# Fitting a minibinder to a yeast thioredoxin

How can a small protein grip a surface where aromatic and aliphatic side chains mingle with charges and exposed backbone? Covering the oily groups is favorable, but polar groups buried alongside them need partners to replace water. This was the problem posed by a largely loop-built site on a cytoplasmic thioredoxin from Saccharomycetales yeasts.

Target sequence: MAVTQIFSLPDFNEAITQKGVVVLDFYSPICAPCEVVSPLYEKLSQKYPDAKFYKINGYEEPGSSMQASINVVWWPTFVILVDGQEQWRAKIPNPPQQFPTQELDDNLSKIFS

Starting 84-residue binder: GVPVQVAVKGRRIFVQVDAPDGAAPAKADADDLDGNTLTIDVDAVNEDTNERIPTRITLTFDGDDADVTIRNDNRTYSARVRVQ

Folding the sequences together gives this model.
Amino acid sequence: MAVTQIFSLPDFNEAITQKGVVVLDFYSPICAPCEVVSPLYEKLSQKYPDAKFYKINGYEEPGSSMQASINVVWWPTFVILVDGQEQWRAKIPNPPQQFPTQELDDNLSKIFS
Amino acid sequence: GVPVQVAVKGRRIFVQVDAPDGAAPAKADADDLDGNTLTIDVDAVNEDTNERIPTRITLTFDGDDADVTIRNDNRTYSARVRVQ
Repeated sequence: MAVTQIFSLPDFNEAITQKGVVVLDFYSPICAPCEVVSPLYEKLSQKYPDAKFYKINGYEEPGSSMQASINVVWWPTFVILVDGQEQWRAKIPNPPQQFPTQELDDNLSKIFS
Repeated sequence: GVPVQVAVKGRRIFVQVDAPDGAAPAKADADDLDGNTLTIDVDAVNEDTNERIPTRITLTFDGDDADVTIRNDNRTYSARVRVQ
């Protein structure tokens, strides 16, 4: 499985401070745009095997505290970090665009180019 | 209009708002309803400044729709949305 779900604050802190490229998907289980992006996010994790892809359920604790700690305020939100430094984030609107992970893909492509 | 999403699944209620001076997700439970009306107090975040802004979100359910009011010390925003 290429996408790892984070369930604890220690695992979150470890994930966001590690070296390399980290991608986060903050989601909610009662979020229609989140359901649309989930399979697309999974496909991107396969396309970029040198990045570590995580997902966080921000609707429940401790995920709510994780997303608050980096001021994520919308579901779904994608975040890219490189060597512990945030490079990019985006909110996905409701309804989502036709290719709602395209900007994420473009940013990852630029990083690995 | 102000981007707003309202969803209900079982007894869980969720709203998220993206007002010009702050954005927030918020959650509530059907037990929090007073008639058709629900009020949630959250700290919205200005994404440009990271400032936290105390915000009151009021939902009034009307069939398949909800009226949403978003109020802070400075401004009030309104939207009407289809409940998902």

All structures and binding outcomes here came from computation, and none was measured. Each variant was made from, and compared with, the incumbent, meaning the best design so far. Replacements were always in the binder, and the contact partners named belong to the target.

## 1. P3E/P25I/N74R

Binder P3, on strand 1, grazed target W74, while P25, on strand 3, lay against V73 and W75. The binder's loop residue N74 had no steady partner.

Predicted affinity was higher, and this variant became the incumbent. E3 packed against W74 and P93 and hydrogen-bonded to the N94 backbone. I25 added W74 to its partners, binder K27 gained a hydrogen bond to S64, and R74 stayed unengaged. Fuller coverage of the tryptophans may have helped, though no replacement was isolated.

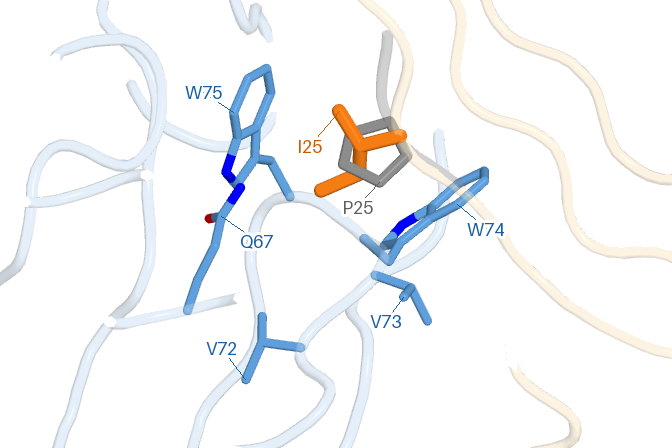
P25I beside target V73, W74 and W75, with the old side chain gray, the new one orange and target residues blue. Dashes in these pictures mark polar contacts in a single prediction; the description keeps to bonds found in a majority of the models.

## 2. I25F/E47V/N50G

Binder I25 covered target V73, W74 and W75. Loop residue E47 touched V73 and formed a salt bridge with K91, and N50, on strand 5, hydrogen-bonded to N71.

The replacements were predicted to weaken binding greatly, and no reliable pose emerged. Valine and glycine could not supply those polar side-chain interactions, a plausible cost.

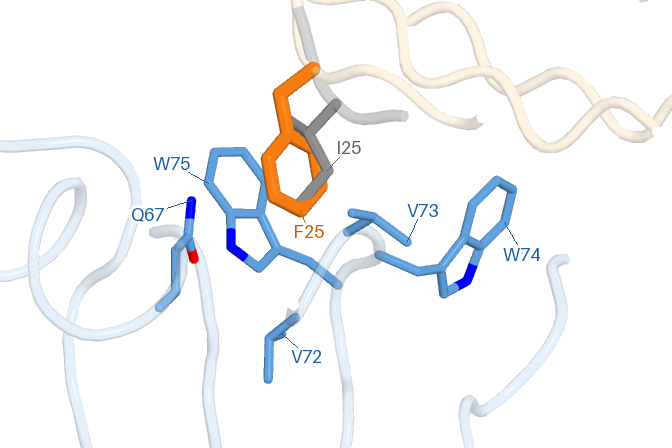
I25F near target V73, W74 and W75.

## 3. A30P/D43E

Neither binder A30, in a loop, nor D43, on strand 4, touched the target steadily.

The pair was predicted to stabilize the complex greatly and joined the incumbent. Both positions remained unengaged, although binder I13 gained a backbone hydrogen bond to Y59. Proline might have stiffened the loop, but the contacts do not explain so large a gain.

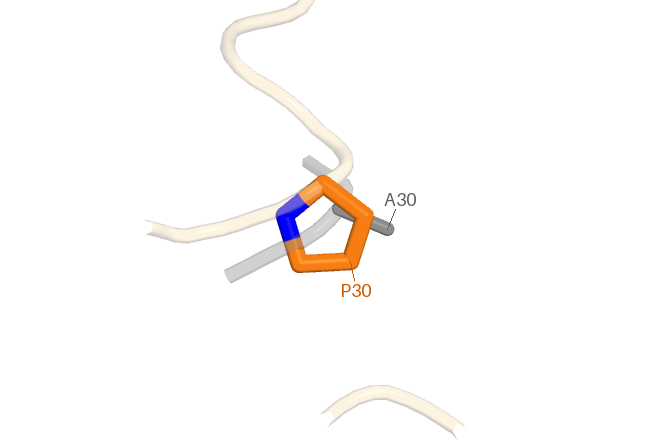
A30P, with no target residue close enough to draw.

## 4. E3M/Q16W

Binder E3 met target W74, P93 and the N94 backbone. Q16, on strand 2, packed against both tryptophans and hydrogen-bonded to the W75 backbone.

Predicted affinity was much lower. M3 kept its packing but lost the hydrogen bond, while W16 kept glutamine's contacts and reached C31. Binder Q5 and D18 gained contacts, but R12 lost I30 and its E60 salt bridge, and I13 lost Y59. The bulky indole may have shifted the binder.

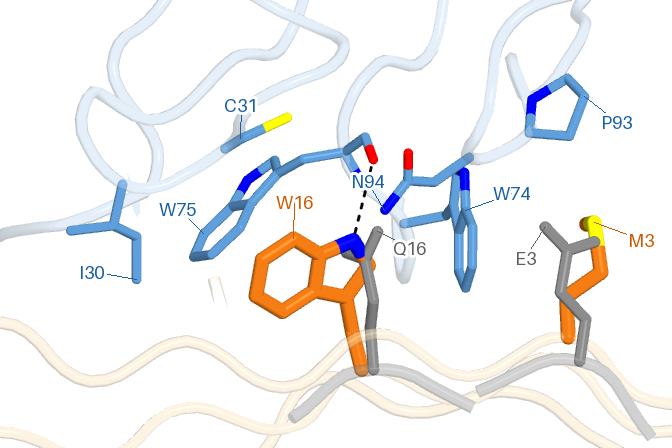
Q16W and E3M among target C31, W74, W75, P93 and N94.

## 5. E3K/R12G/D18N

Binder E3 bonded to target N94. On strand 2, R12 packed against I30 and Y59 and paired with E60, while D18 touched W74 and paired with K91.

Binding was predicted to weaken sharply, with no dependable placement of the binder. Removing the charges behind both salt bridges probably contributed.

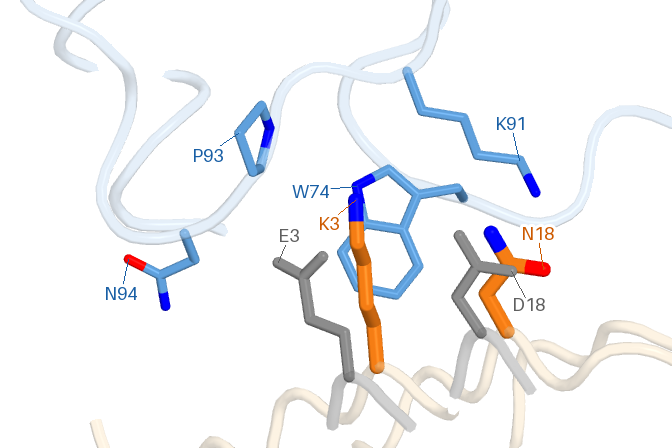
D18N and E3K near target W74, K91, P93 and N94.

## 6. V17F/D18Q/I25F

Binder V17, on strand 2, brushed target W74. D18 paired with K91, and I25 covered V73 through W75.

These replacements were predicted to destabilize the complex severely. F17 remained peripheral, Q18 traded the salt bridge for a hydrogen bond, and F25 additionally reached Q67 and V72. Elsewhere, the I13–Y59, F14–C31 and K27–S64 contacts disappeared, suggesting that the larger ring was accommodated at its neighbors' expense.

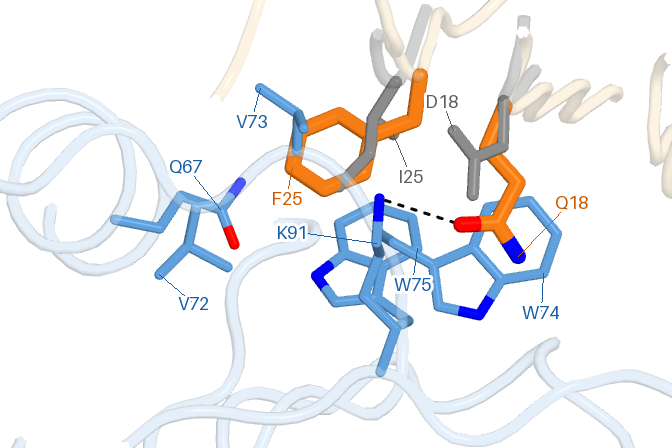
I25F and D18Q with target Q67, V72, V73, W74, W75 and K91.

## 7. I13V/Q16K/E47M

Binder I13, on strand 2, bonded through its backbone to target Y59. Q16 sat against the tryptophans, and E47 paired with K91.

Predicted affinity fell steeply, and the pose was uncertain. Placing a charge beside the indoles while removing an acid from K91 could have been costly.

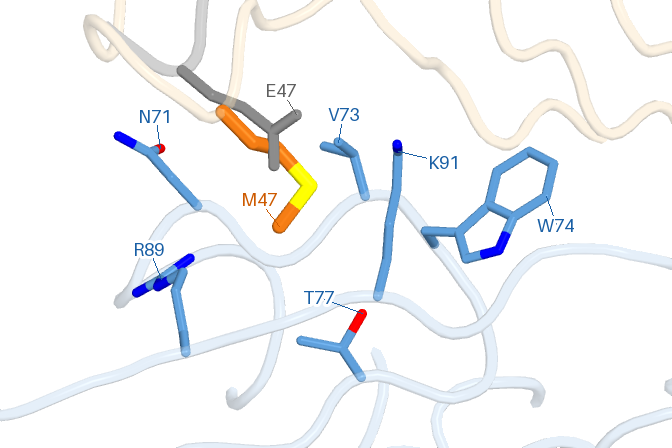
E47M near target N71, V73, W74 and K91.

## 8. Q16W/I25F

Binder Q16 and I25 both packed against target W74 and W75, with I25 also touching V73.

The variant was predicted to weaken binding drastically and yielded no trustworthy pose. Enlarging both residues may have crowded the same patch: an aromatic surface does not necessarily have room for more rings.

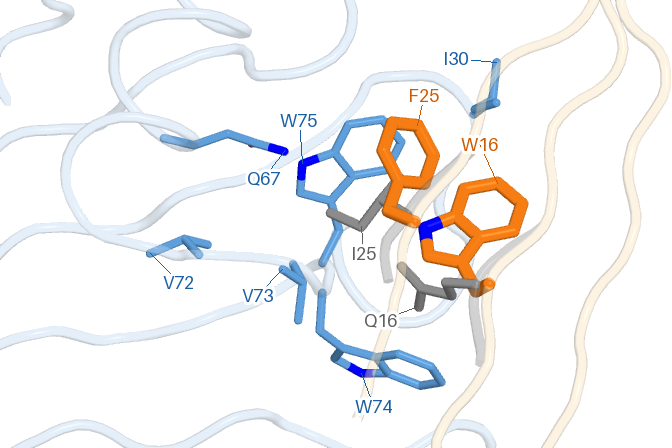
I25F and Q16W around target V73, W74 and W75.

## 9. R12W/F14L

Binder R12 spanned target I30, Y59 and E60. Nearby on strand 2, F14 contacted I30, C31, Y59 and W75.

Much lower affinity was predicted, without a credible pose. Tryptophan could not form arginine's salt bridge, and leucine probably filled the hydrophobic patch less well.

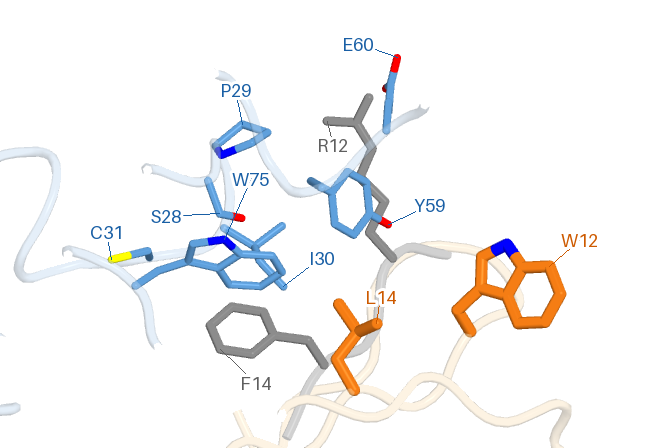
F14L and R12W beside target I30, C31, Y59, E60 and W75.

## 10. E3F/Q5D

On binder strand 1, E3 met target W74, P93 and N94, while Q5 rested against N94.

Predicted affinity was essentially unchanged, and the incumbent stayed. F3 only skimmed W74, but D5 packed against W74 and N94 and hydrogen-bonded to N94. Position 5 may have taken over the work of position 3.

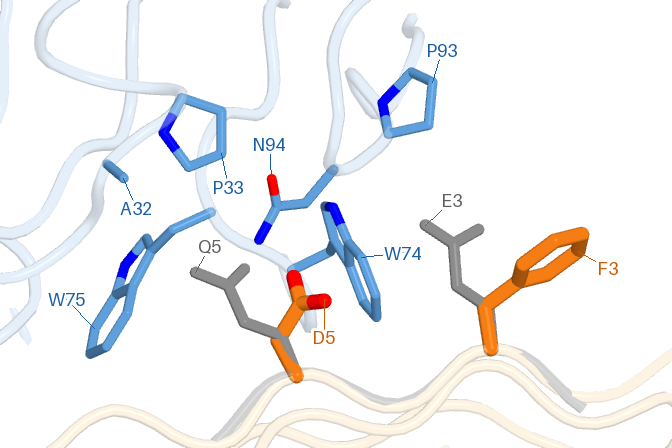
Q5D and E3F near target W74, P93 and N94.

## 11. K9E/F14Y/Q84K

Binder K9, on strand 1, touched target I30. F14 occupied the patch between I30 and W75, and terminal Q84 hydrogen-bonded to N94.

The complex was predicted to be greatly destabilized. E9 and Y14 kept the old partners, whereas K84 lost the hydrogen bond. Those contacts hardly explain the size of the drop; a poorly satisfied tyrosine hydroxyl, or repulsion between E9 and target E60, might have contributed.

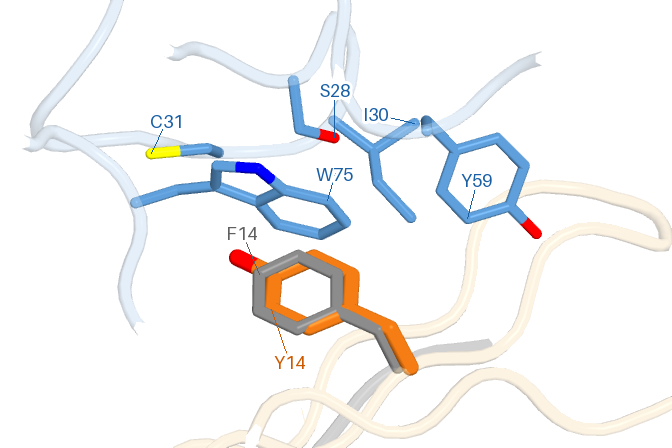
F14Y among target I30, C31, Y59 and W75.

## 12. E3W/F14V/A23E

Binder E3 bonded to target N94, and F14 contacted I30, C31, Y59 and W75. A23, on strand 3, touched V73.

Predicted affinity dropped far below the incumbent's. W3 lost the N94 bond, although binder Q5 gained one, and E23 formed a salt bridge with K91. V14 no longer reached C31 or W75, and the I13–Y59, K27–S64 and E47–V73 contacts vanished. The new ion pair apparently could not offset these losses.

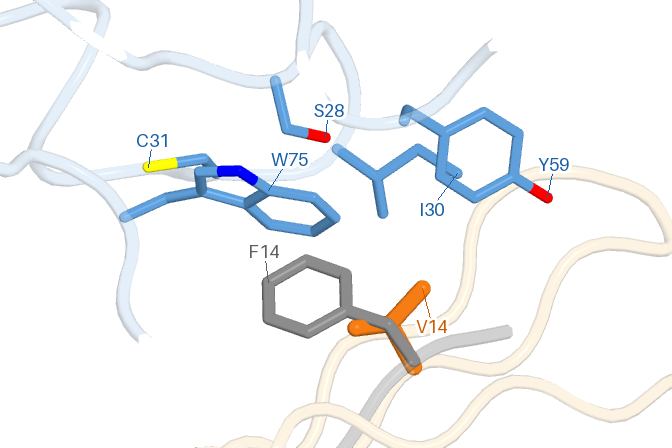
F14V with target I30, C31, Y59 and W75.

## 13. I13T/F14M/D18E

Binder I13 bonded to target Y59, F14 filled the adjoining hydrophobic patch, and D18 met W74 and K91.

This combination was predicted to weaken binding. T13 preserved the backbone bond, and E18 kept the salt bridge but left W74. M14 retained only I30 and W75, suggesting that a flexible chain covered the patch less fully than a flat ring.

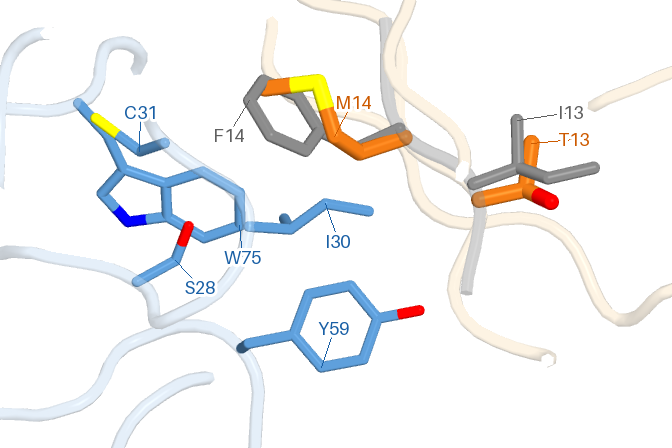
F14M and I13T near target I30, C31, Y59 and W75.

## 14. E3R/K27I/E47V

Binder E3 bonded to target N94, and E47 paired with K91. K27, on strand 3, lay against Y59 and hydrogen-bonded to its backbone and to S64.

Severe destabilization of the complex was predicted, with no convincing pose. Isoleucine and valine lacked the charged ends that had likely anchored these positions.

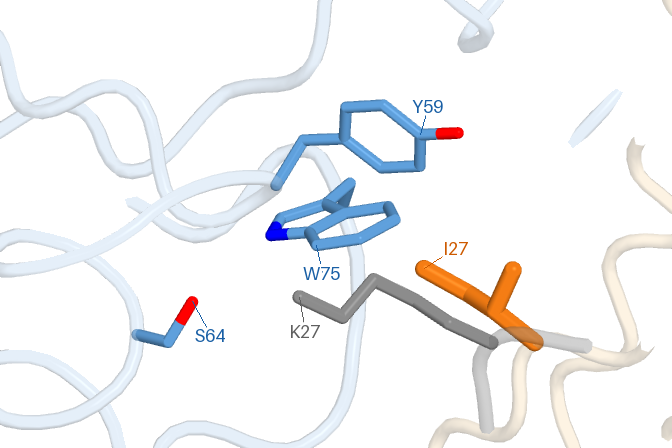
K27I beside target Y59, S64 and W75.

## 15. I13T/I25T

Binder I13 used its backbone to contact target Y59, while I25 packed against V73 through W75.

Predicted affinity was lower. Both threonines kept the old partners, and T25 added a backbone-to-backbone hydrogen bond with V73, but binder K27 lost S64. Threonine may have offered too little nonpolar surface at 25, though an effect of T13 could not be excluded.

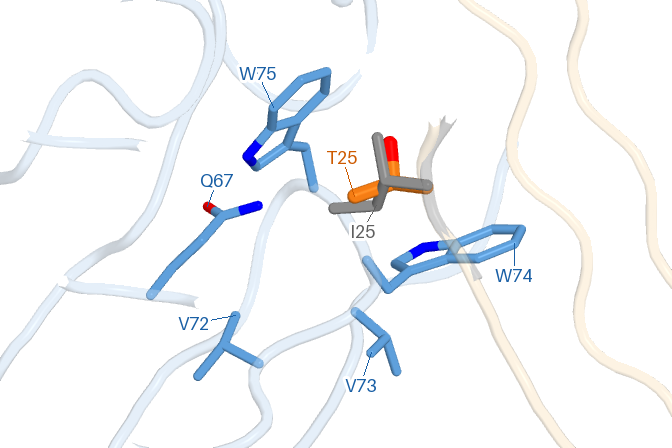
I25T against target V73, W74 and W75.

## 16. Q5W/R12D/I25F

Binder Q5 touched target N94, R12 paired with E60, and I25 covered V73 and the tryptophans.

The replacements were predicted to weaken binding substantially, leaving the pose unresolved. Aspartate probably repelled E60, and F25 may again have been too bulky.

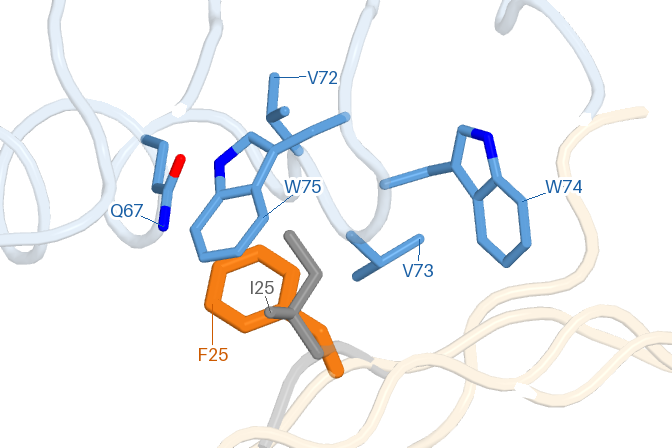
I25F near target Q67, V72, V73, W74 and W75.

## 17. K9E/R12L

Binder K9 and R12 both touched target I30, and R12 also met Y59 and E60.

Affinity was predicted to be far lower. E9 still touched I30, but L12 kept only Y59, and the I13–Y59, F14–C31 and K27–S64 contacts were lost. Making this edge more negative beside E60 plausibly loosened the surrounding interface.

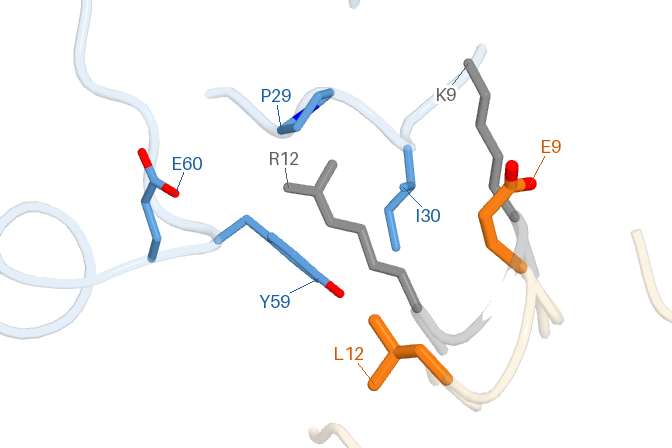
R12L and K9E beside target I30, Y59 and E60.

## What this target wants

The best design was variant 3, carrying P3E/P25I/A30P/D43E/N74R. It had a confidently modelled interface and much higher predicted affinity than the start.

Final binder: GVEVQVAVKGRRIFVQVDAPDGAAIAKADPDDLDGNTLTIDVEAVNEDTNERIPTRITLTFDGDDADVTIRNDRRTYSARVRVQ

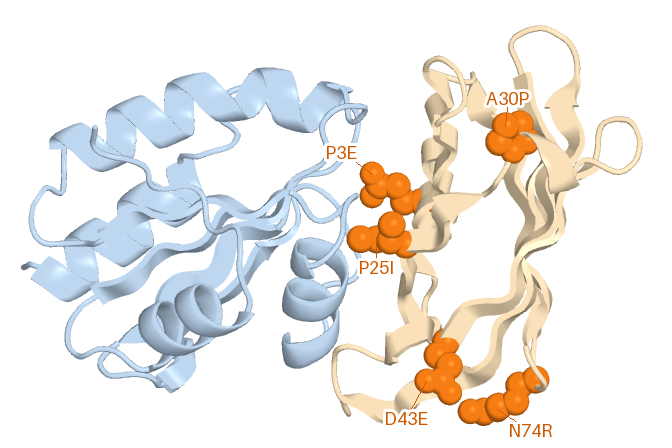
The final complex, with the target pale blue, the binder pale orange and side chains differing from the start as orange spheres.

Because replacements always came in groups, preferences at individual positions are inferences. The predictions favor a closely fitted hydrophobic center: binder F14 against target I30, C31, Y59 and W75, and a medium-sized aliphatic residue, I25, over V73 through W75. Beside them, Q16 offers a slim side chain and a hydrogen bond to the W75 backbone.

Around that center, they favor complementary polar groups: binder R12 for target E60, the acids D18 and E47 for K91, and K27 for S64 and the Y59 backbone. Position 3 or 5 can supply a hydrogen bond to N94. P30 and E43 are worth keeping together despite making no steady contact.

The predictions argue against large rings at 16 or 25, smaller or more polar residues at 14, an acid at 9, and giving up the salt bridges. Extra local contacts repeatedly accompanied weaker predicted binding when established contacts elsewhere were lost.